The binder covers a surface formed by two helices and the N-terminal strand of its target, a toxin from Bacteroidota, of which the sequence shown may be a single domain. Aromatic and aliphatic side chains lie here among polar and acidic ones.

Target sequence: MANYLLSKKATKDLSEIWNYTFDIWSETQADNYYMMLLDACQDISEKKIKGKKYPEIASTVLGARIGQHIVFYKWVSPSRIIVARILHSRMDLRNRILE

The starting design is a 94-residue minibinder: MSEEEIKKFKEQKEKEKKNSKESDKLSKRYKEILFEYVNYVVSNKELKKLFKEGMSKLRILKKALQNGEIKFEEALNFLDEFEEELKKKIKEKQ

The predicted pose of the binder on its target:
Amino acid sequence: MANYLLSKKATKDLSEIWNYTFDIWSETQADNYYMMLLDACQDISEKKIKGKKYPEIASTVLGARIGQHIVFYKWVSPSRIIVARILHSRMDLRNRILE
Amino acid sequence: MSEEEIKKFKEQKEKEKKNSKESDKLSKRYKEILFEYVNYVVSNKELKKLFKEGMSKLRILKKALQNGEIKFEEALNFLDEFEEELKKKIKEKQ
């Protein structure tokens, strides 16, 4: 069965996104965006969403734009991804990924 | 505005500030649960449904707290019970 896992860094990224959305918009919007990002990660694992290659980061890294963020992931098996980071689409990717 | 009216206005503002702080604490407690168990939930439709139901219950708890229908400690206890239910269902999957 297709599935995904969030890395520790991706979980922290998601938590920071939730906090930002909660503080700026609302709890309802923070919750909705949280669930949307998780649903998108599942869709990626099921190949319903296809990411672009990001060779400037690493040869195995893919990224899919979901809302205002890019979900960076890699395939660890034909049916499973690990989500490495979830970063704002306008961020300097090299600096944030190396953190 | 009389001194008595000014006093009542200040007391109302302090109550609103306390209610807002308690509401924020409930939200943060629920967020802790969401992020502690996220990787157990992501591929399990039943656990994901529990997360969505928990979001709705949190909003109900906040309204009940605001209306004085429950105390803050009772609202926290509902969230602790939600976490125990979640842990139990995670163990059943394993």

Its first helix runs from the target's F22, past W18 and Y34, to the strand at Y4 to L6, while its second helix lies against the target's M35. Every structure and outcome here reflects how a prediction model sees the interface, and none comes from an experiment. Each mutant is compared with the baseline, the best design up to that point.

## Mutant 1: K31L

The binder's K31 hydrogen-bonds to the target's S15 and rests against S15 and W18. With K31L, the design ranks far worse, and the model cannot place it reliably. Leucine is hydrophobic like the stem of lysine but has no amino group, which this partly polar site may need.

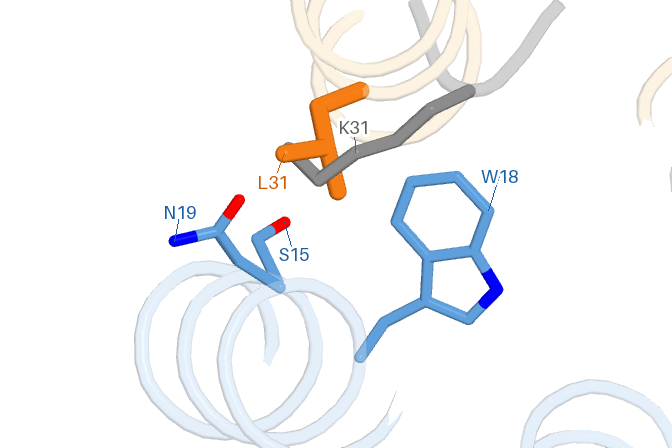
K31L near the target's S15, W18 and N19, with the old side chain gray, the new one orange and target residues blue. The close-ups each come from a single predicted structure, whose polar contacts are dashed; the text follows the consensus of the predictions, so the two can differ.

## Mutant 2: F35L

F35L replaces a binder ring that lies against the target's L14, S15, W18 and Y34. The model considers this mutant less likely to bind. No dependable pose emerges, so a poor match between leucine's shape and the patch is only a guess.

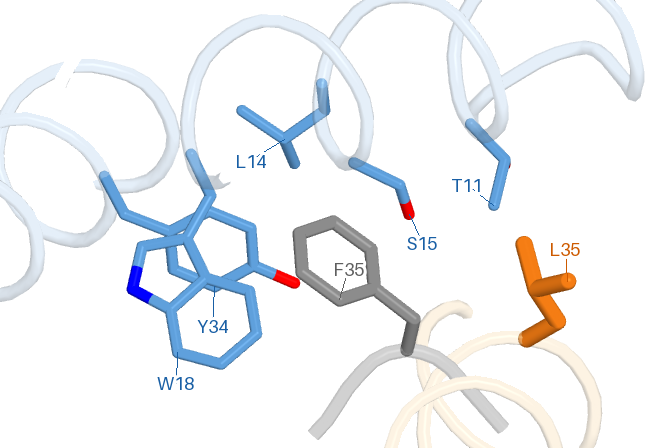
F35L amid the target's T11, L14, S15, W18 and Y34.

## Mutant 3: N39E

The binder's N39 touches the target's L5 and L6 and hydrogen-bonds to the backbone of L6. N39E ranks far worse, leaving the binder's position uncertain. An amide can both donate and accept hydrogen bonds along a strand edge, whereas the longer, charged glutamate can only accept.

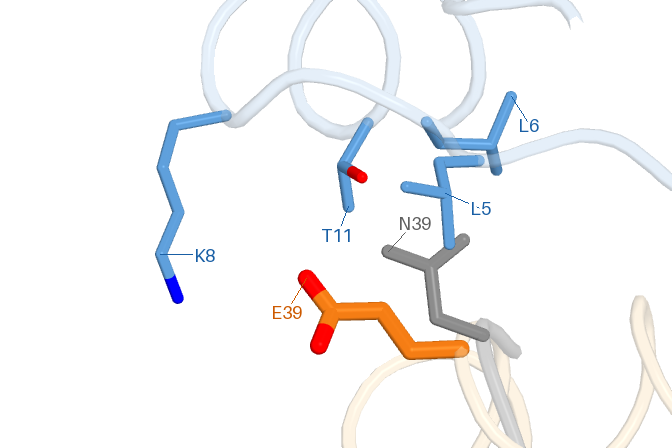
N39E beside the target's L5, L6, K8 and T11.

## Mutant 4: V42P

In the loop after the binder's first helix, V42 contacts the target's Y4. V42P ranks better and becomes the baseline. Proline keeps Y4 and adds the target's Q42, while the binder's V38 gains a backbone hydrogen bond to Y4 and contact with the target's Y34. The rigid ring may hold the helix end in a shape that suits the strand.

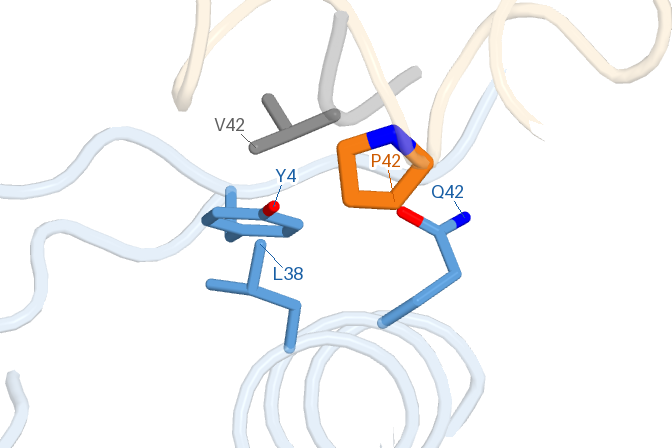
V42P with the target's Y4, L38 and Q42.

## Mutant 5: K31Y

The binder's K31 now hydrogen-bonds to the target's S15 and N19 and still leans on W18. By the model, K31Y is much less likely to bind. Tyrosine keeps W18 but turns to the target's Y34 and D31, hydrogen-bonding to the latter. The binder's L34 and V38 lose their backbone hydrogen bonds to the target, suggesting that the ring unsettles the helix.

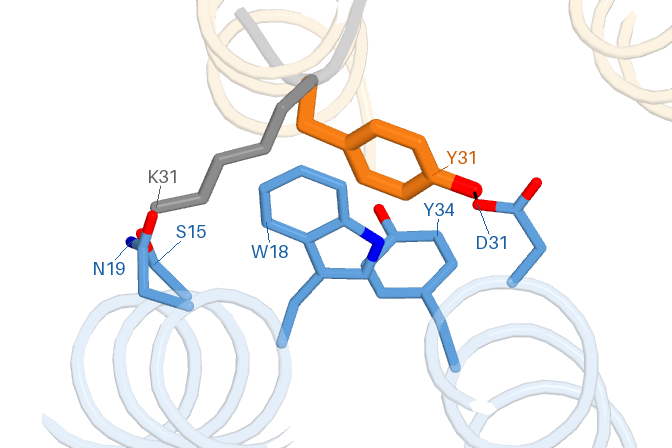
K31Y among the target's S15, W18, N19, D31 and Y34.

## Mutant 6: F35I

F35I substitutes for the binder's phenylalanine against the target's L14, S15, W18 and Y34. The mutant ranks better and is carried forward with P42. Isoleucine retains these partners and adds the target's T11 as the pose shifts. The binder's K28 gains the target's N19 and a salt bridge to D23, while the binder's K31 trades S15 and N19 for a salt bridge to the target's E27. Since leucine fared differently, branching close to the backbone may matter.

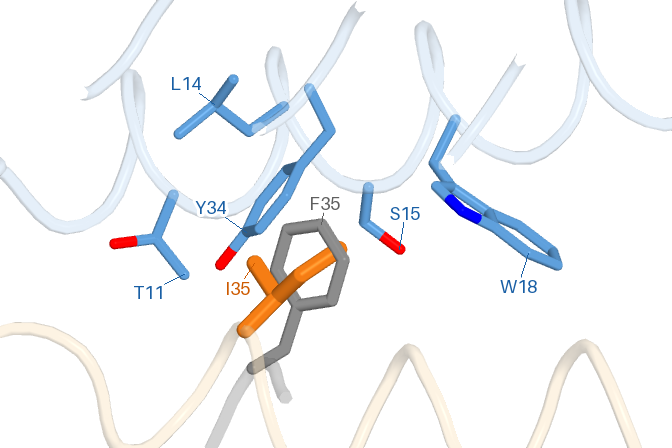
F35I surrounded by the target's T11, L14, S15, W18 and Y34.

## Mutant 7: K28S

The binder's K28 lies along the target's W18, N19 and F22 and pairs with D23. Shortening it with K28S gives a far worse ranking. Serine makes no lasting contact, and the binder docks differently. Lysine probably supplies both a long stem for the rings and a charge for the acid.

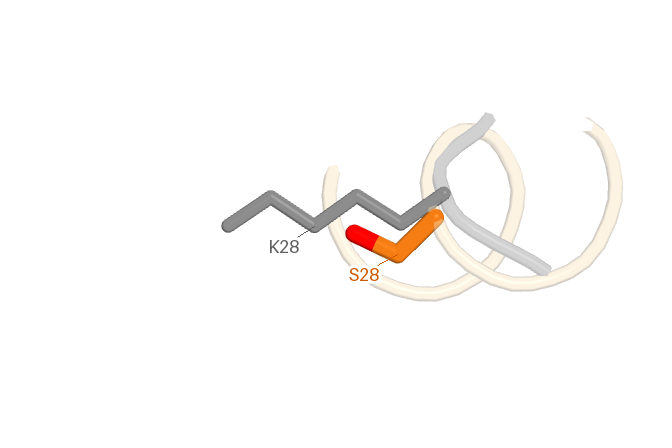
K28S, with the old binder laid onto the new pose and no target residue near enough to draw.

## Mutant 8: E36S

The binder's E36 only grazes the target's T11. E36S leaves the ranking essentially unchanged, and the baseline stands. Serine is just as marginal a contact, and the binder's I35 loses touch with T11 at no evident cost.

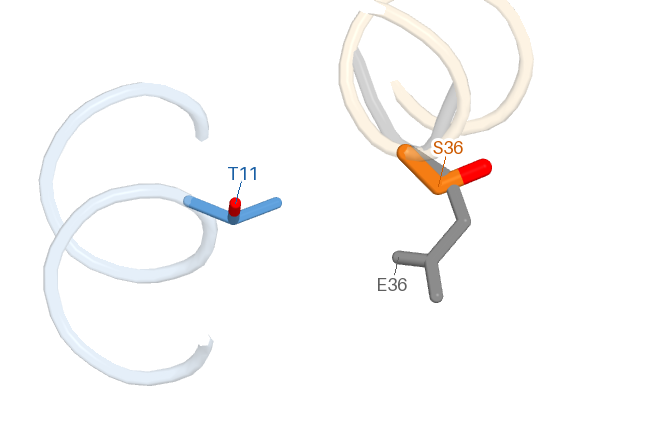
E36S near the target's T11.

## Mutant 9: E36W

E36W puts a large ring in place of the same binder glutamate at the fringe of the target's T11. The design ranks about level with the baseline and is not kept. Tryptophan also just brushes T11, so this position seems to lie outside the working interface.

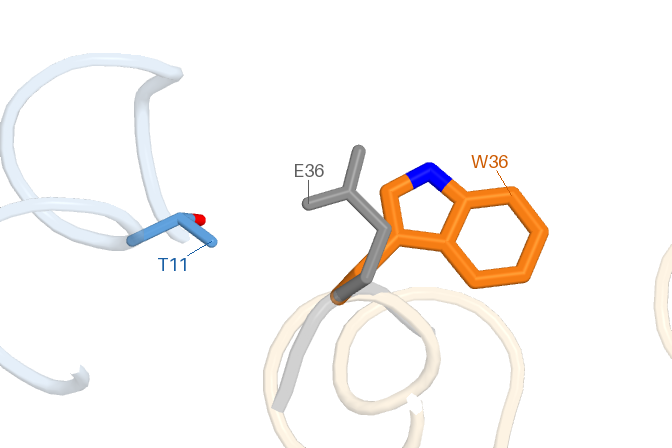
E36W near the target's T11.

## Mutant 10: V38I

The binder's V38 sits against the target's Y4, L6 and L38, and V38I enlarges it by one carbon. The predicted chance of binding falls sharply. In a different pose, isoleucine touches the target's L6 and T11 but neither Y4 nor L38. The site apparently has little spare room.

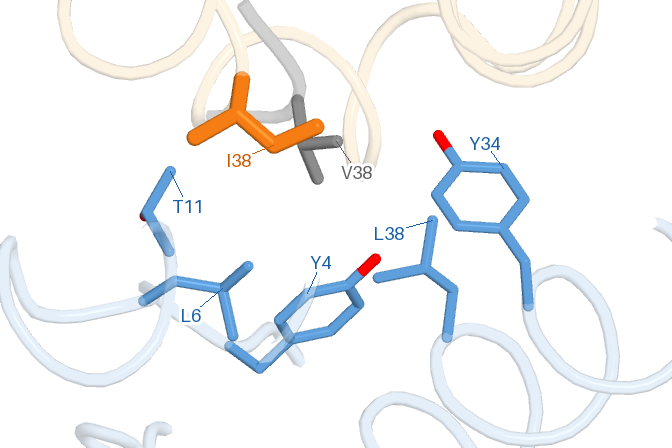
V38I with the target's Y4, L6, T11, Y34 and L38.

## Mutant 11: I35Y

The binder's I35 contacts the target's T11, L14, S15, W18 and Y34. I35Y ranks far worse. Tyrosine misses T11 and L14, and the binder's K28 and V38 come away from the target's N19 and Y4, respectively. The ring and its hydroxyl may be too long to seat properly.

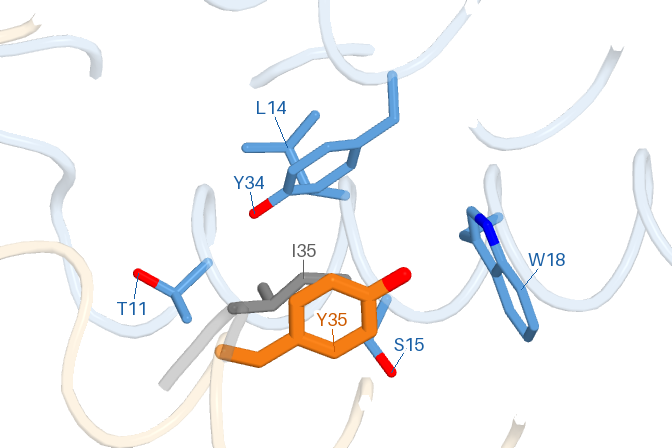
I35Y against the target's T11, L14, S15, W18 and Y34.

## Mutant 12: I35V

I35V trims one carbon from the binder's isoleucine, which spans the patch from the target's T11 to W18 and Y34. Binding becomes less likely, by the model. Valine keeps T11, S15 and Y34 but loses L14 and W18. It has isoleucine's branching but seemingly lacks the reach.

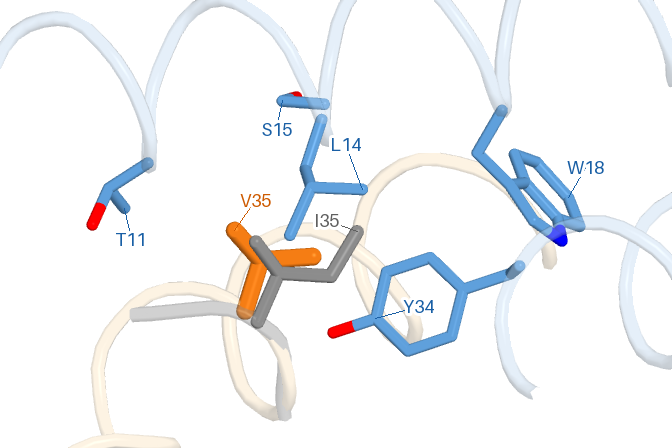
I35V facing the target's T11, L14, S15, W18 and Y34.

## Mutant 13: I35M

With I35M, an unbranched chain takes over the binder's position against the target's T11, L14, S15, W18 and Y34. The result is a far worse ranking. Methionine keeps all but T11, yet the binder's K28, V38 and N44 lose contact with the target's N19, Y4 and L38, respectively. A flexible chain may position the helix less well.

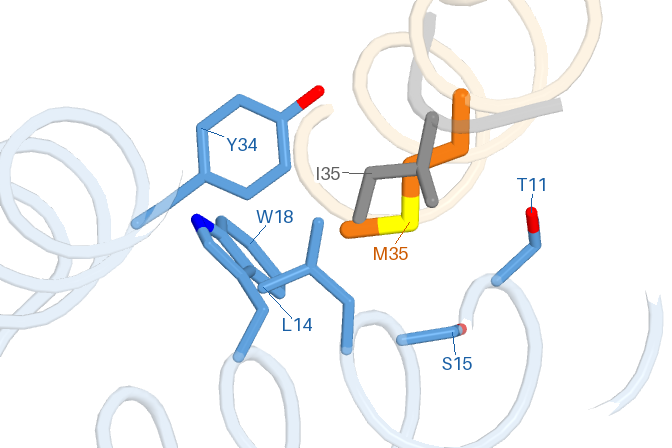
I35M alongside the target's T11, L14, S15, W18 and Y34.

## Mutant 14: N39W

N39W replaces the binder amide that touches the target's L5 and bonds to the L6 backbone. The model finds this mutant much less likely to bind and offers no trustworthy pose. The bulky indole probably cannot reproduce the amide's fit to the strand.

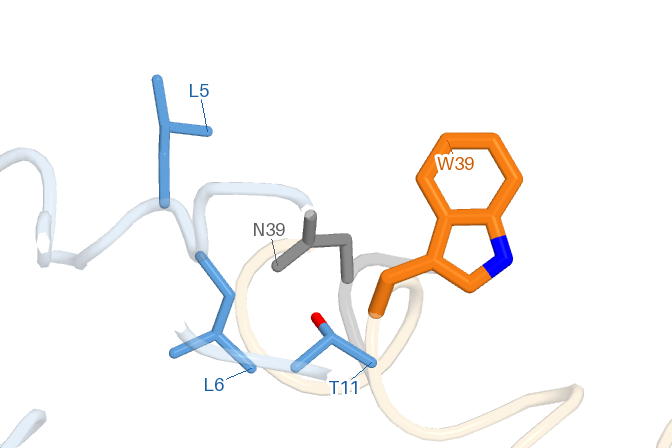
N39W next to the target's L5, L6 and T11.

## Mutant 15: K31V

In this baseline, the binder's K31 rests on the target's W18 and forms salt bridges with E27 and D31. K31V ranks worse. Valine preserves the W18 contact but not the bridges, and the binder's N44 leaves the target's L38. Along with the leucine and tyrosine mutants, this suggests that lysine's charged tip matters even as its partners change.

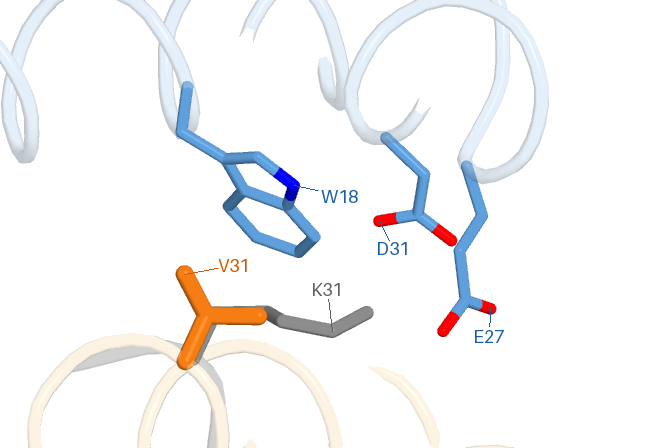
K31V with the target's W18, E27 and D31.

## Mutant 16: N39L

The binder's N39 still meets the target's L5 and L6, hydrogen-bonding to the L6 backbone. N39L ranks far below the baseline, and no convincing complex is predicted. Leucine resembles asparagine in size but has no polar group, which points to the hydrogen bond as important.

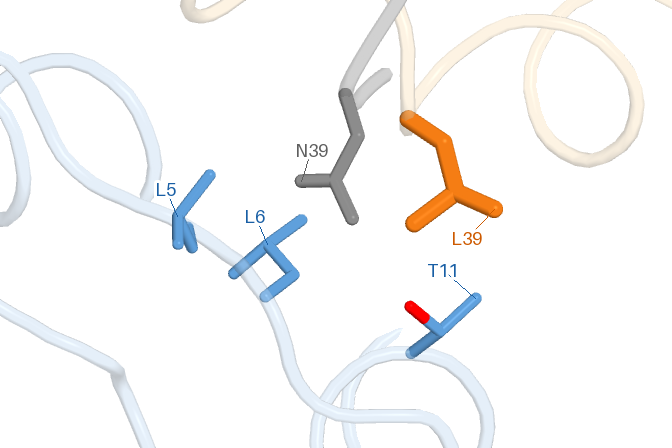
N39L beside the target's L5, L6 and T11.

## Mutant 17: I35R

I35R brings a positive charge to the binder position that touches the target's T11, L14, S15, W18 and Y34. The mutant is far less likely to bind, according to the model, which settles on no clear pose. Burying a long, charged side chain against this largely nonpolar patch is probably costly.

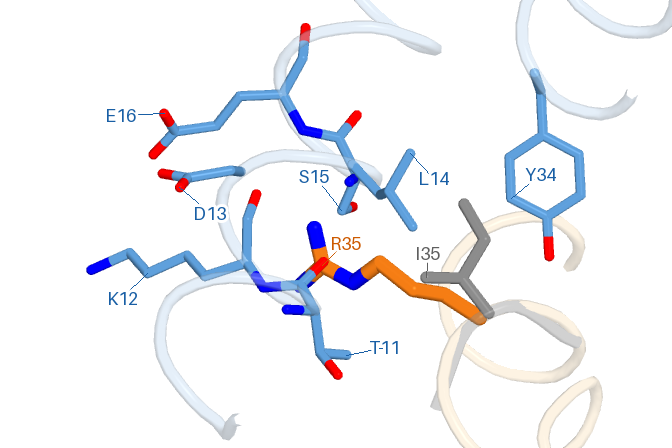
I35R, laid onto the earlier design's pose, near the target's T11, L14, S15 and Y34.

## Mutant 18: D24L

The binder's D24 lies against the target's F22. After D24L, the ranking is far worse. Leucine still touches F22, but the binder's S27 and K28 no longer do, and its N44 loses the target's L38. The contacts do not make clear why a hydrophobic replacement beside a ring costs so much.

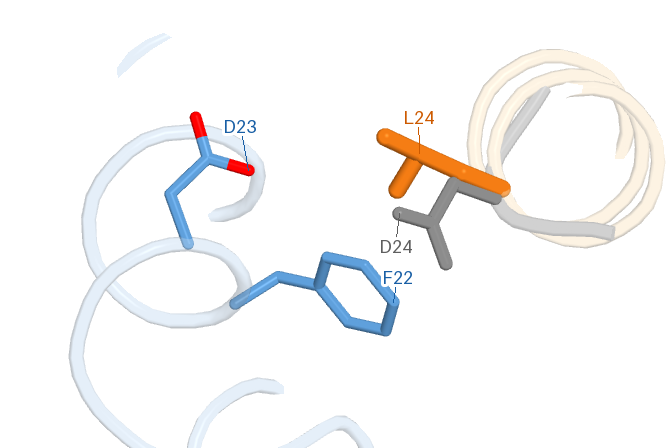
D24L by the target's F22 and D23.

## Mutant 19: Y30K

The binder's Y30 has no consistent contact with the target. Y30K ranks better and becomes the baseline. The new lysine forms salt bridges with the target's E27 and D31, and the pose shifts. The binder's K31 gives up E27 and again hydrogen-bonds to the target's S15 and N19. The binder's L34 regains its backbone bond to the target's Y34, while the binder's K28 loses N19 and D23. Adjacent lysines seem to let the helix serve the acidic and polar sites at once.

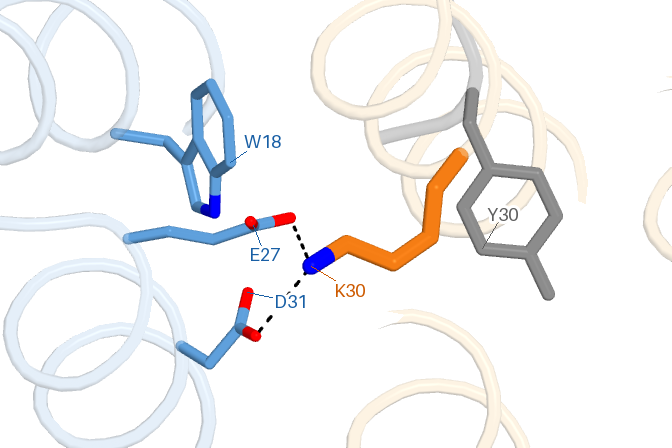
Y30K with the target's W18, E27 and D31.

## The resulting design

The best design overall is Y30K/F35I/V42P, which ranks far better than the start and has a confidently predicted interface.

Final sequence: MSEEEIKKFKEQKEKEKKNSKESDKLSKRKKEILIEYVNYVPSNKELKKLFKEGMSKLRILKKALQNGEIKFEEALNFLDEFEEELKKKIKEKQ

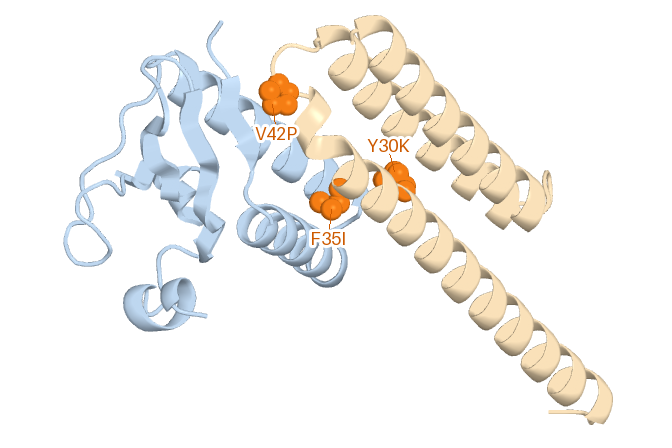
The whole final complex, with the target pale blue, the binder pale orange and side chains that differ from the start as orange spheres.

## What this target wants

The predictions favor a helix with closely fitted hydrophobic side chains at binder positions 35 and 38. Isoleucine does best at 35, where it ends up against the target's L14 and S15, and valine suits 38, against the target's L6, Y34 and L38. At the target's strand, they favor asparagine at binder position 39 for the L6 backbone and proline at 42 against Y4.

Toward the other end, they favor lysines at binder position 28 along the target's W18 and F22, at 30 for the acids E27 and D31, and at 31 for S15 and N19. The binder's second helix, which no mutant tests, sets F51 and M55 against the target's Y34, and K48, R59 and K62 against the target's D39, D31 and E27, respectively.

Binder position 36 tolerates both a small and a large side chain. The predictions argue against shortening the binder's K28, removing the charge of K31, enlarging V38, exchanging the amide of N39 or putting leucine at 24. At position 35, they disfavor long, aromatic or charged side chains, and even leucine and valine fall short.